# Fitting a minibinder to an ArsR-family regulator

One phenylalanine stands out on the surface of this target, an ArsR-family transcription regulator from Lactobacillaceae. Its ring lies against successive turns of a helix from our 75-residue starting minibinder, within a long and mostly hydrophobic site. Every structure and binding outcome here is a computed prediction, with nothing measured at the bench.

Target sequence: MVSSEEALQEFRETIPIFEVLADERRQQIMIELSQHAQGMTVGELTERMHISQPAVSHQLKTLKERHFVAVEHQGTRNYYRVTFDAPLTQVEHLIHTLKADLELKPYLH

Starting binder: MKVSKEEVERALKRFRKILKGLFGGDEEAVDQAMDKVRKEIEKLEDDDDGEIDKTPFILIMLISLATFIVALLNQ

Computed backbone of the complex, before any changes:
Amino acid sequence: MVSSEEALQEFRETIPIFEVLADERRQQIMIELSQHAQGMTVGELTERMHISQPAVSHQLKTLKERHFVAVEHQGTRNYYRVTFDAPLTQVEHLIHTLKADLELKPYLH
Amino acid sequence: MKVSKEEVERALKRFRKILKGLFGGDEEAVDQAMDKVRKEIEKLEDDDDGEIDKTPFILIMLISLATFIVALLNQ
């Protein structure tokens, strides 16, 4: 059984993942990358964005630090691709924790 | 990797339950979130046999959840 304090702590730990994805620029980058399994360079992403290439590069650095993208070095180019296994697993675990907590609430009246 | 139309509908049904659990029955907010998710998924189904790539599908659902939660935290 998961306590309400454990559920709240897990929720707080997961908030940064939600905040990464709640930004429209990062959302657009993630959606573009998800549609190109081979990956994309910063230049290719910038062509589809309404922000500068330095801004795209900055957002990619944030996404990489938070484990939403990975970079693969091929020759002289860096290809970015979606790899959100870790944050997805964390969110799935939170949902499981919340579902267990919610199921107990009716019995605590 | 692809997901069938049936798998998509099952996943959307489960996602709706998650949103309802978080919002305590605010049906209008849940309906708006579900409508937006369906519109984004329809973009992936363009000219296809009804199957879509799993990665962008999962990502759309995750983005919708994140946007929804952050909006709640900012109230």

That phenylalanine is the target's F18. The binder's third helix runs along the site, beginning near target S34 and F84, passing I31, Q27 and L21, and finishing over F18 and F11. Each variant below changes the best binder so far, which we call the template.

## What does G21Y/L44T/P56L/I69M do?

The calculation strongly disfavors it. Binder Y21 settles against target L102, and M69 keeps the old isoleucine's contacts with target F11 and F18. However, binder L56 only grazes target S34, where proline sat snugly, and binder L62 loses target L21. Looser packing may be the cost, though no single change can be blamed.

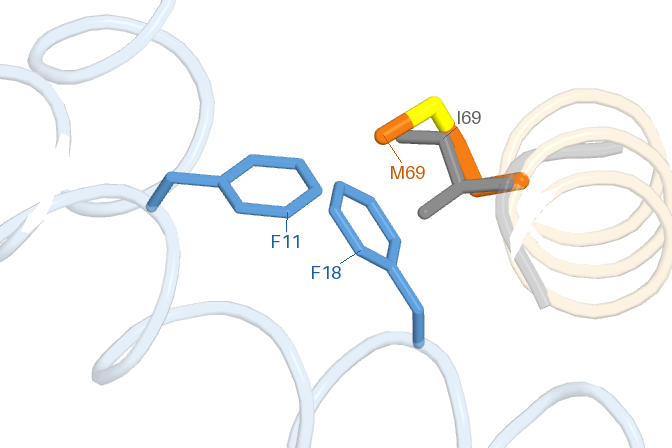
I69M beside target F11 and F18, with the old side chain in gray, the new in orange and target residues in blue. Each close-up shows one of several predicted models, with close polar atoms joined by dashes; a bond that most other predictions lack is treated as absent in the text.

## How does L22F/L59R/T67D/I69R fare?

This variant is predicted to bind far more weakly, and has no reliable placement on the target. The template's L59 rests on target M30, I31 and F84, and its I69 on F11 and F18. Burying arginines there would strip water from their charges, a likely penalty. T67D also replaces the binder's hydrogen-bond partner for target Q27.

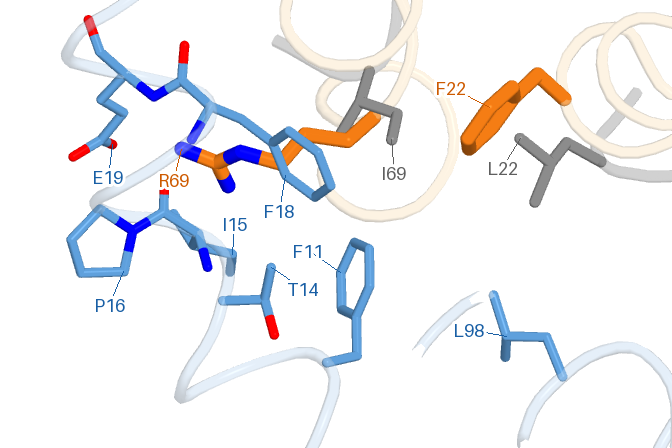
I69R and L22F, overlaid on the template's pose, with target F11, F18 and L98.

## What happens with T55V/L65D/A66V/V70S?

Predicted binding is much weaker, and the binder's position becomes uncertain. In the template, L65, A66 and V70 all gather around target F18. Aspartate and serine offer little to a nonpolar ring, while valine may crowd the space that alanine fills.

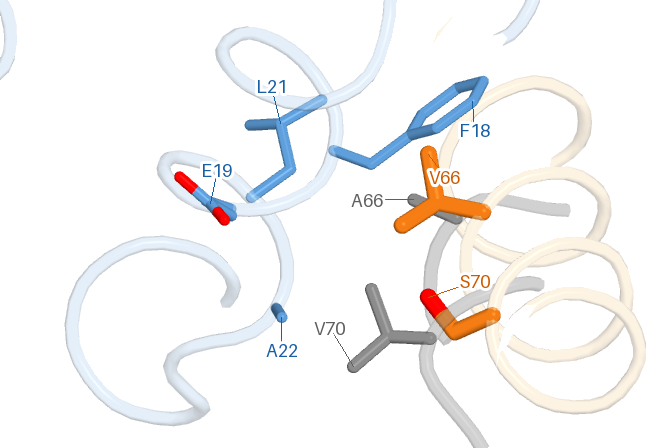
A66V and V70S near target F18, E19, L21 and A22.

## Does L59N/I63T/V70M help or hurt?

It is heavily disfavored, with no convincing complex predicted. Binder L59 and I63 normally cover target I31 and its neighbors, and the more polar asparagine and threonine probably do that poorly. Any effect of V70M, over target F18, is hidden among the other changes.

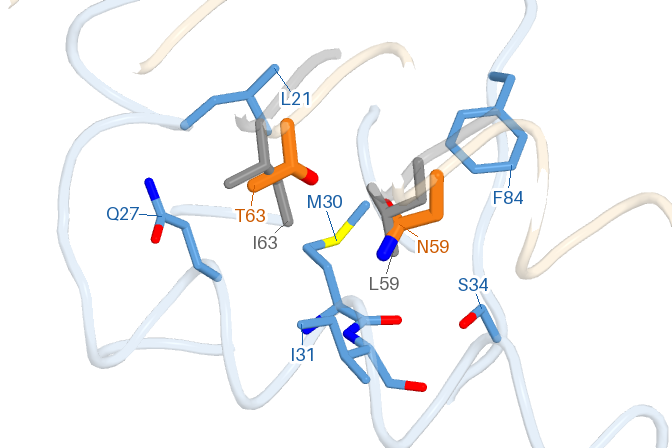
L59N and I63T with target Q27, M30, I31 and F84.

## What comes of I18V/L59T/L62K/L65W?

The calculation strongly disfavors this set and cannot settle on a pose. The template's L62 sits against target L21 and V91, an unpromising home for a charged lysine. Shortening binder L59 and putting a bulky tryptophan beside target F18 could add to the trouble.

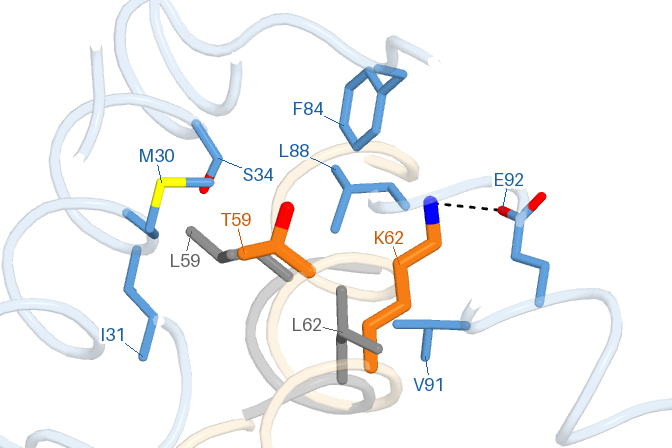
L59T and L62K among target M30, I31, F84, L88 and V91.

## How about T55W/P56Q/A66M?

Far weaker binding is predicted, without a dependable structure of the complex. Binder T55 and P56 originally lie against target S34, and binder A66 against F18 and L21. All the replacements are larger, so they may hold the helix away from the surface.

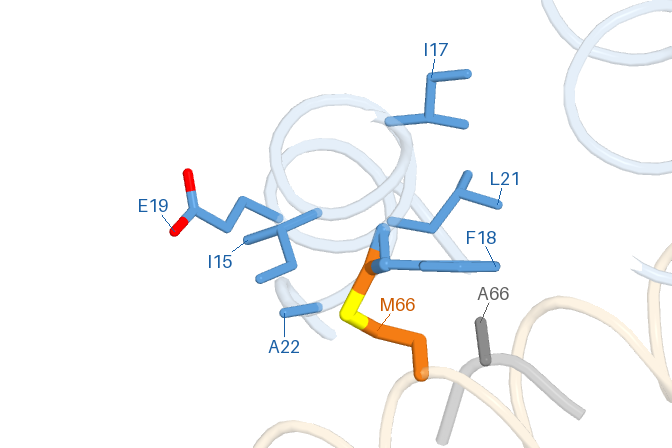
A66M alongside target F18, L21 and A22.

## Where does L44F/P56I/V70M lead?

This variant is predicted to bind more tightly, and it becomes the template. On the binder's second helix, L44 only brushed target Q35, whereas F44 rests against I31. Binder I56 retains target S34, and M70 covers the same F18, E19 and A22 as valine did. Elsewhere, binder L62 trades target L21 for L88, and binder T55 lets go of S34.

Extra nonpolar cover for target I31 is a plausible benefit, but the three changes share the credit. V70M also appeared in the disfavored L59N/I63T/V70M, which now points suspicion at its polar companions.

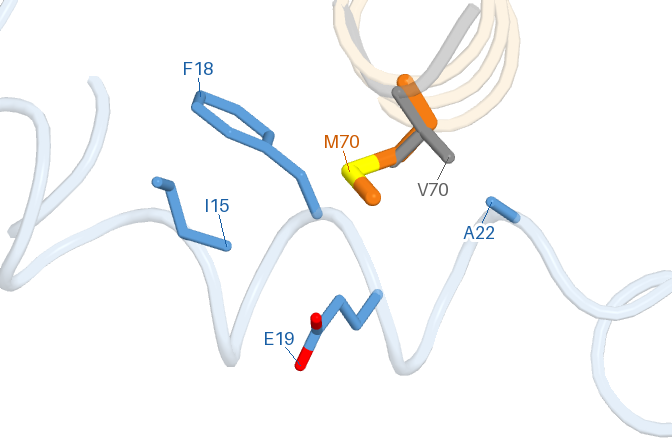
V70M with target I15, F18, E19 and A22.

## What is the effect of G21N/I58L/L62F/I63L?

It is strongly disfavored, and no trustworthy pose emerges. The template's I58 and L62 fit against target F84 and L88, while its I63 meets Q27 and I31. These positions all stay hydrophobic, so shape may be the issue, particularly the broad ring at 62. Binder G21 has no stable target contact to lose.

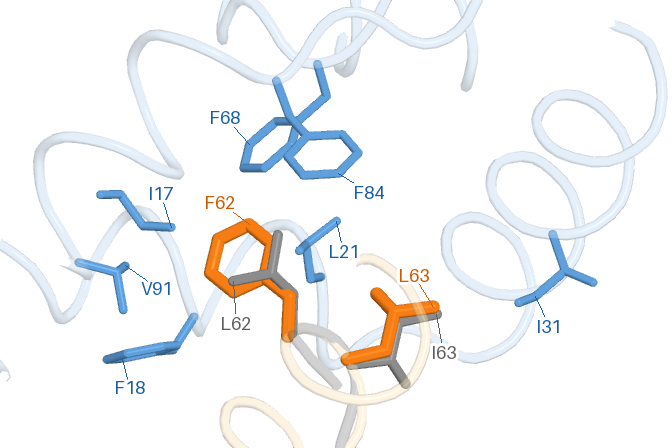
L62F and I63L near target L21, I31, F84 and V91.

## How does K17I/I56L/I63F compare?

It is predicted to bind more weakly than the template. Binder F63 keeps isoleucine's contacts with target Q27 and I31 and also reaches L21 and M30. Meanwhile, binder L59 loses target I31, position 56 shifts from target S34 to I31, and position 17 gives up its glancing contacts. The ring may gain its reach at a neighbor's expense: touching more of the target need not mean fitting it better.

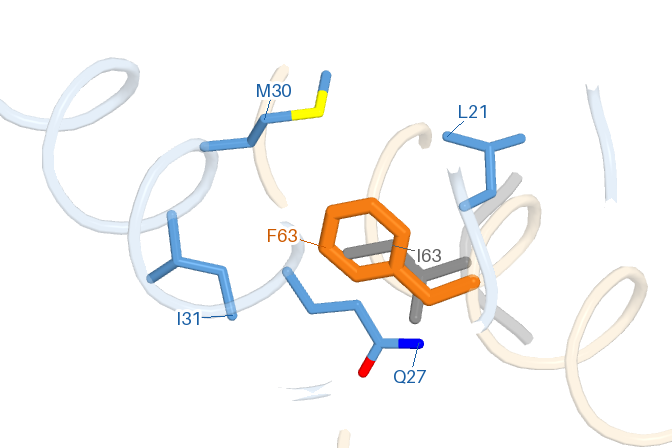
I63F against target L21, Q27, M30 and I31.

## What follows from A66V/I69L/L73A?

Predicted binding weakens sharply, leaving the pose unresolved. Binder L73 covers target F11 and I15 at the end of the site, which alanine would struggle to reach. I69L reshapes a contact with target F11 and F18, and A66V again adds bulk next to F18 and L21. Any of these could contribute.

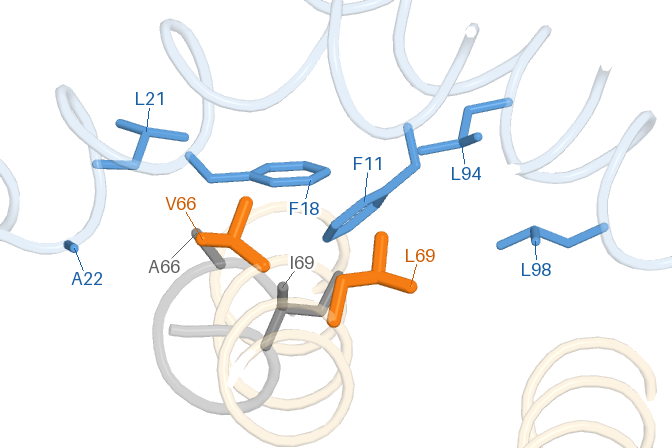
A66V and I69L with target F11, F18, L21 and A22.

## Does G21S/L59K/I63K/A66L suit the site?

The calculation disfavors it by a wide margin and finds no secure placement. Lysines replace the binder's L59 and I63 over the patch around target I31, where their charges probably go unsatisfied. Position 66 also grows, as it has in several disfavored variants.

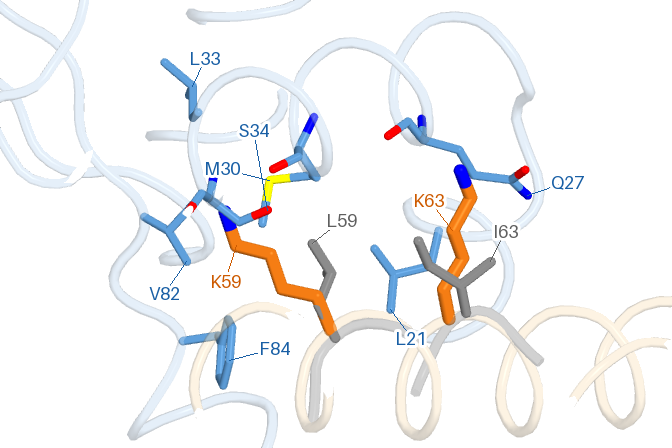
L59K and I63K, superimposed on the template's pose, near target Q27, M30 and F84.

## What does R14E/K17E/A66G/I69V bring?

The calculation favors it, and all four changes pass into the template. Binder G66 only skims target F18, L21 and A22, where alanine pressed against the first two. Binder V69 keeps target F11 and F18, and binder L62 regains L21. Glycine usually costs a helix some stability, but here smaller residues may let it seat better.

On the binder's first helix, R14 lay against target L108 and K17 grazed L104 and Y107. Neither glutamate makes a lasting contact. Their reversed charge could still matter, so the gain cannot be assigned to size alone.

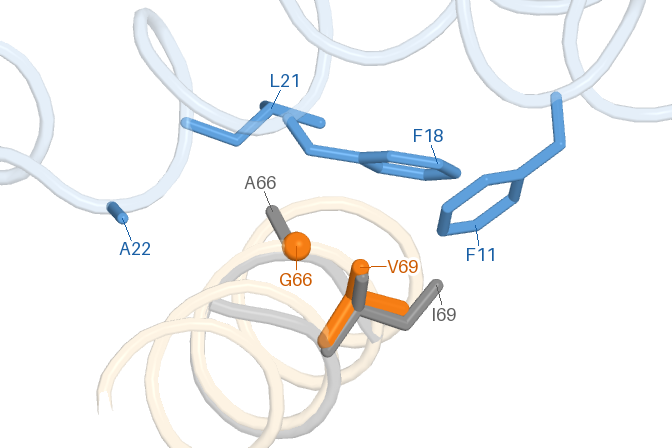
A66G and I69V beside target F11, F18, L21 and A22.

## How does I18M/I56K/G66F/V69F turn out?

It is predicted to bind much more weakly, with no well-defined complex. Phenylalanines replace the binder's compact G66 and V69 right where target F18 lies, making crowding a reasonable explanation. The binder's contacts from I18 to target I95 and from I56 to S34 may suffer too.

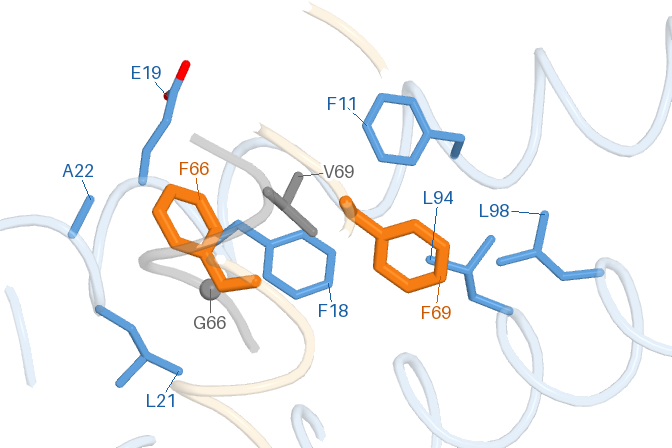
G66F and V69F near target F11, F18, L21 and A22.

## What happens with G21I/I41V/I58L?

Predicted binding is about the same, so the template stays. Binder I21 gains a contact with target L102 that glycine lacked, while binder L58 keeps F84 but loses L88. Position 41 has no persistent contact either way. The gain and loss may cancel, or both may be minor. Either way, I58L alone is unlikely to explain the drop with G21N/I58L/L62F/I63L.

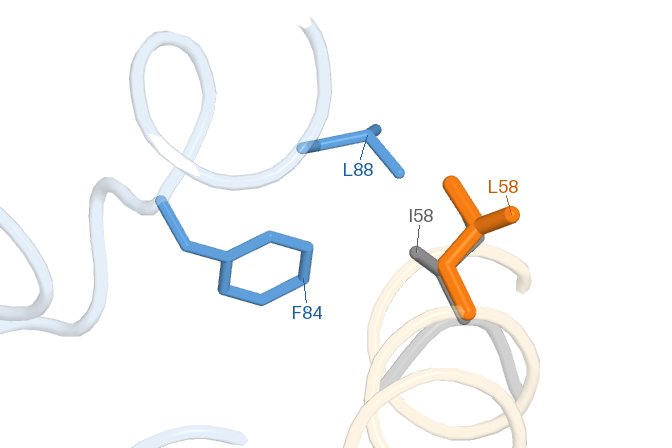
I58L next to target F84 and L88.

## And with G21I/D26K/I60V?

The calculation neither favors nor disfavors it, and the changes are set aside. Binder I21 again reaches target L102, loop position 26 remains out of steady contact, and V60 brushes target I31 just as isoleucine did. The added L102 contact seems to be worth little.

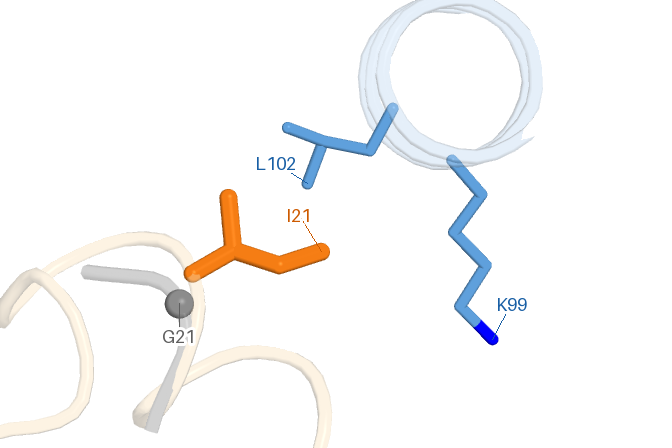
G21I with target K99 and L102.

## Where does T55I/L59H/T67L/L73Q land?

This variant is strongly disfavored and cannot be placed with confidence. More polar residues replace binder L59 and L73, which cover hydrophobic patches near opposite ends of the site. T67L makes the reverse swap, removing the hydroxyl that bonds to target Q27. Both kinds of mismatch could count against it.

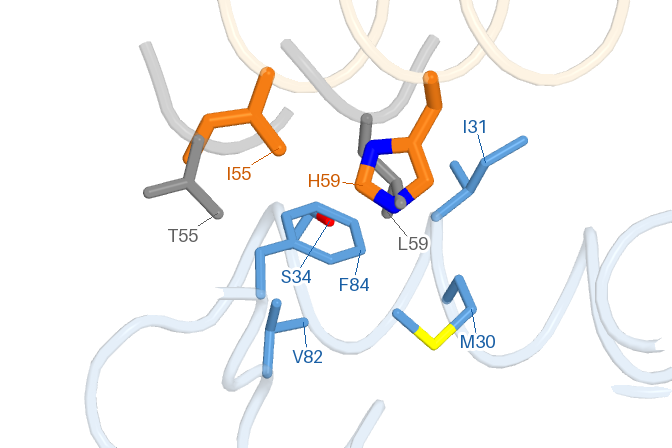
L59H and T55I among target M30, I31, S34 and F84.

## What does F44L/E45P/T67F/V69M do?

Much weaker binding is predicted, and the pose is uncertain. The binder loses the F44 ring that lies on target I31 and the T67 hydroxyl that partners Q27. Proline may also constrain the binder's loop, and methionine lengthens the side chain facing target F11 and F18. These effects cannot be separated.

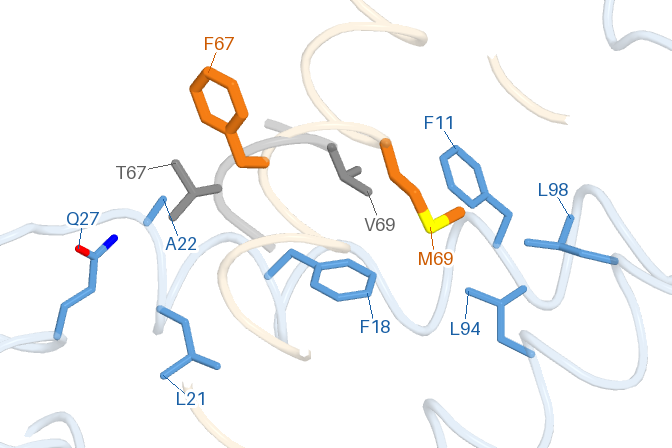
V69M and T67F near target F11, F18 and Q27.

## How does I18P/I60E/V69A/M70L fare?

The calculation strongly disfavors it. Binder P18 meets target L98 and K99 instead of I95, and binder F15 and L22 pick up new contacts. On the third helix, A69 retains target F11 and F18 and E60 still grazes I31, but L70 keeps only E19, losing F18 and A22.

Binder L62 also loses target L88, I63 loses I31, and the T67 hydrogen bond to Q27 disappears. Such widespread changes suggest a shifted binder, perhaps because proline distorts its first helix.

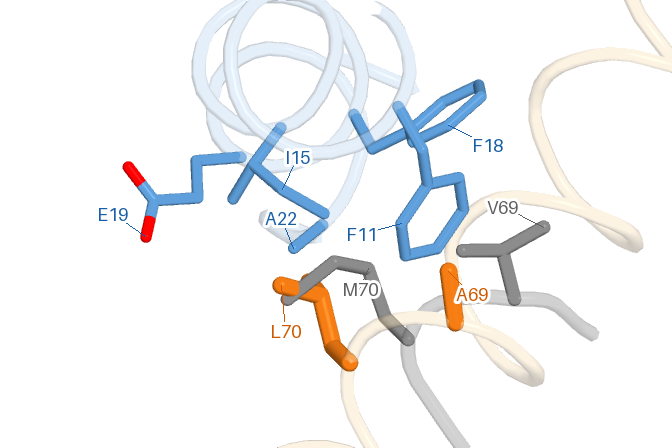
M70L and V69A with target F11, F18, E19 and A22.

## The resulting design

The best design carries R14E/K17E/L44F/P56I/A66G/I69V/V70M. It is predicted to bind far more tightly than the starting binder, with a confidently modelled interface.

Final binder: MKVSKEEVERALKEFREILKGLFGGDEEAVDQAMDKVRKEIEKFEDDDDGEIDKTIFILIMLISLGTFVMALLNQ

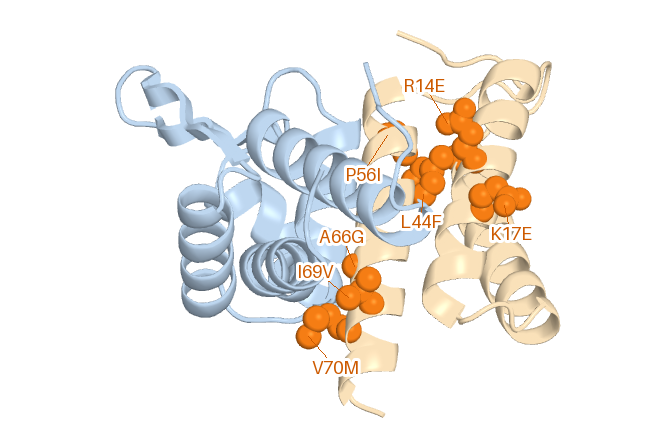
The final complex, with the target in pale blue, the binder in pale orange and side chains that differ from the start as orange spheres.

## What this target wants from a binder

The predictions favor a helix with a continuous, closely fitted hydrophobic face. Binder I58, L59, L62 and I63 carry one part, placing aliphatic side chains against target L21, M30, I31, F84, L88 and V91. Binder L65, V69, M70 and L73 carry the other, around target F11, I15 and F18. Between them, the favored designs keep position 66 tiny, as alanine or glycine, and retain T67 to hydrogen-bond with target Q27.

At the edges, the best design sets an aromatic F44 on target I31, T55 on F84, I56 on S34 and I18 on I95. Reaching target L102 from binder position 21 brings no evident predicted gain.

Because the changes come in groups, the things to avoid are patterns rather than isolated causes. The predictions disfavor variants with polar or charged residues on the hydrophobic face, most consistently at binder position 59. They also disfavor those with phenylalanine at 62 or 63, anything larger than alanine at 66, a replacement for T67 or L73, or proline at 18 in the first helix.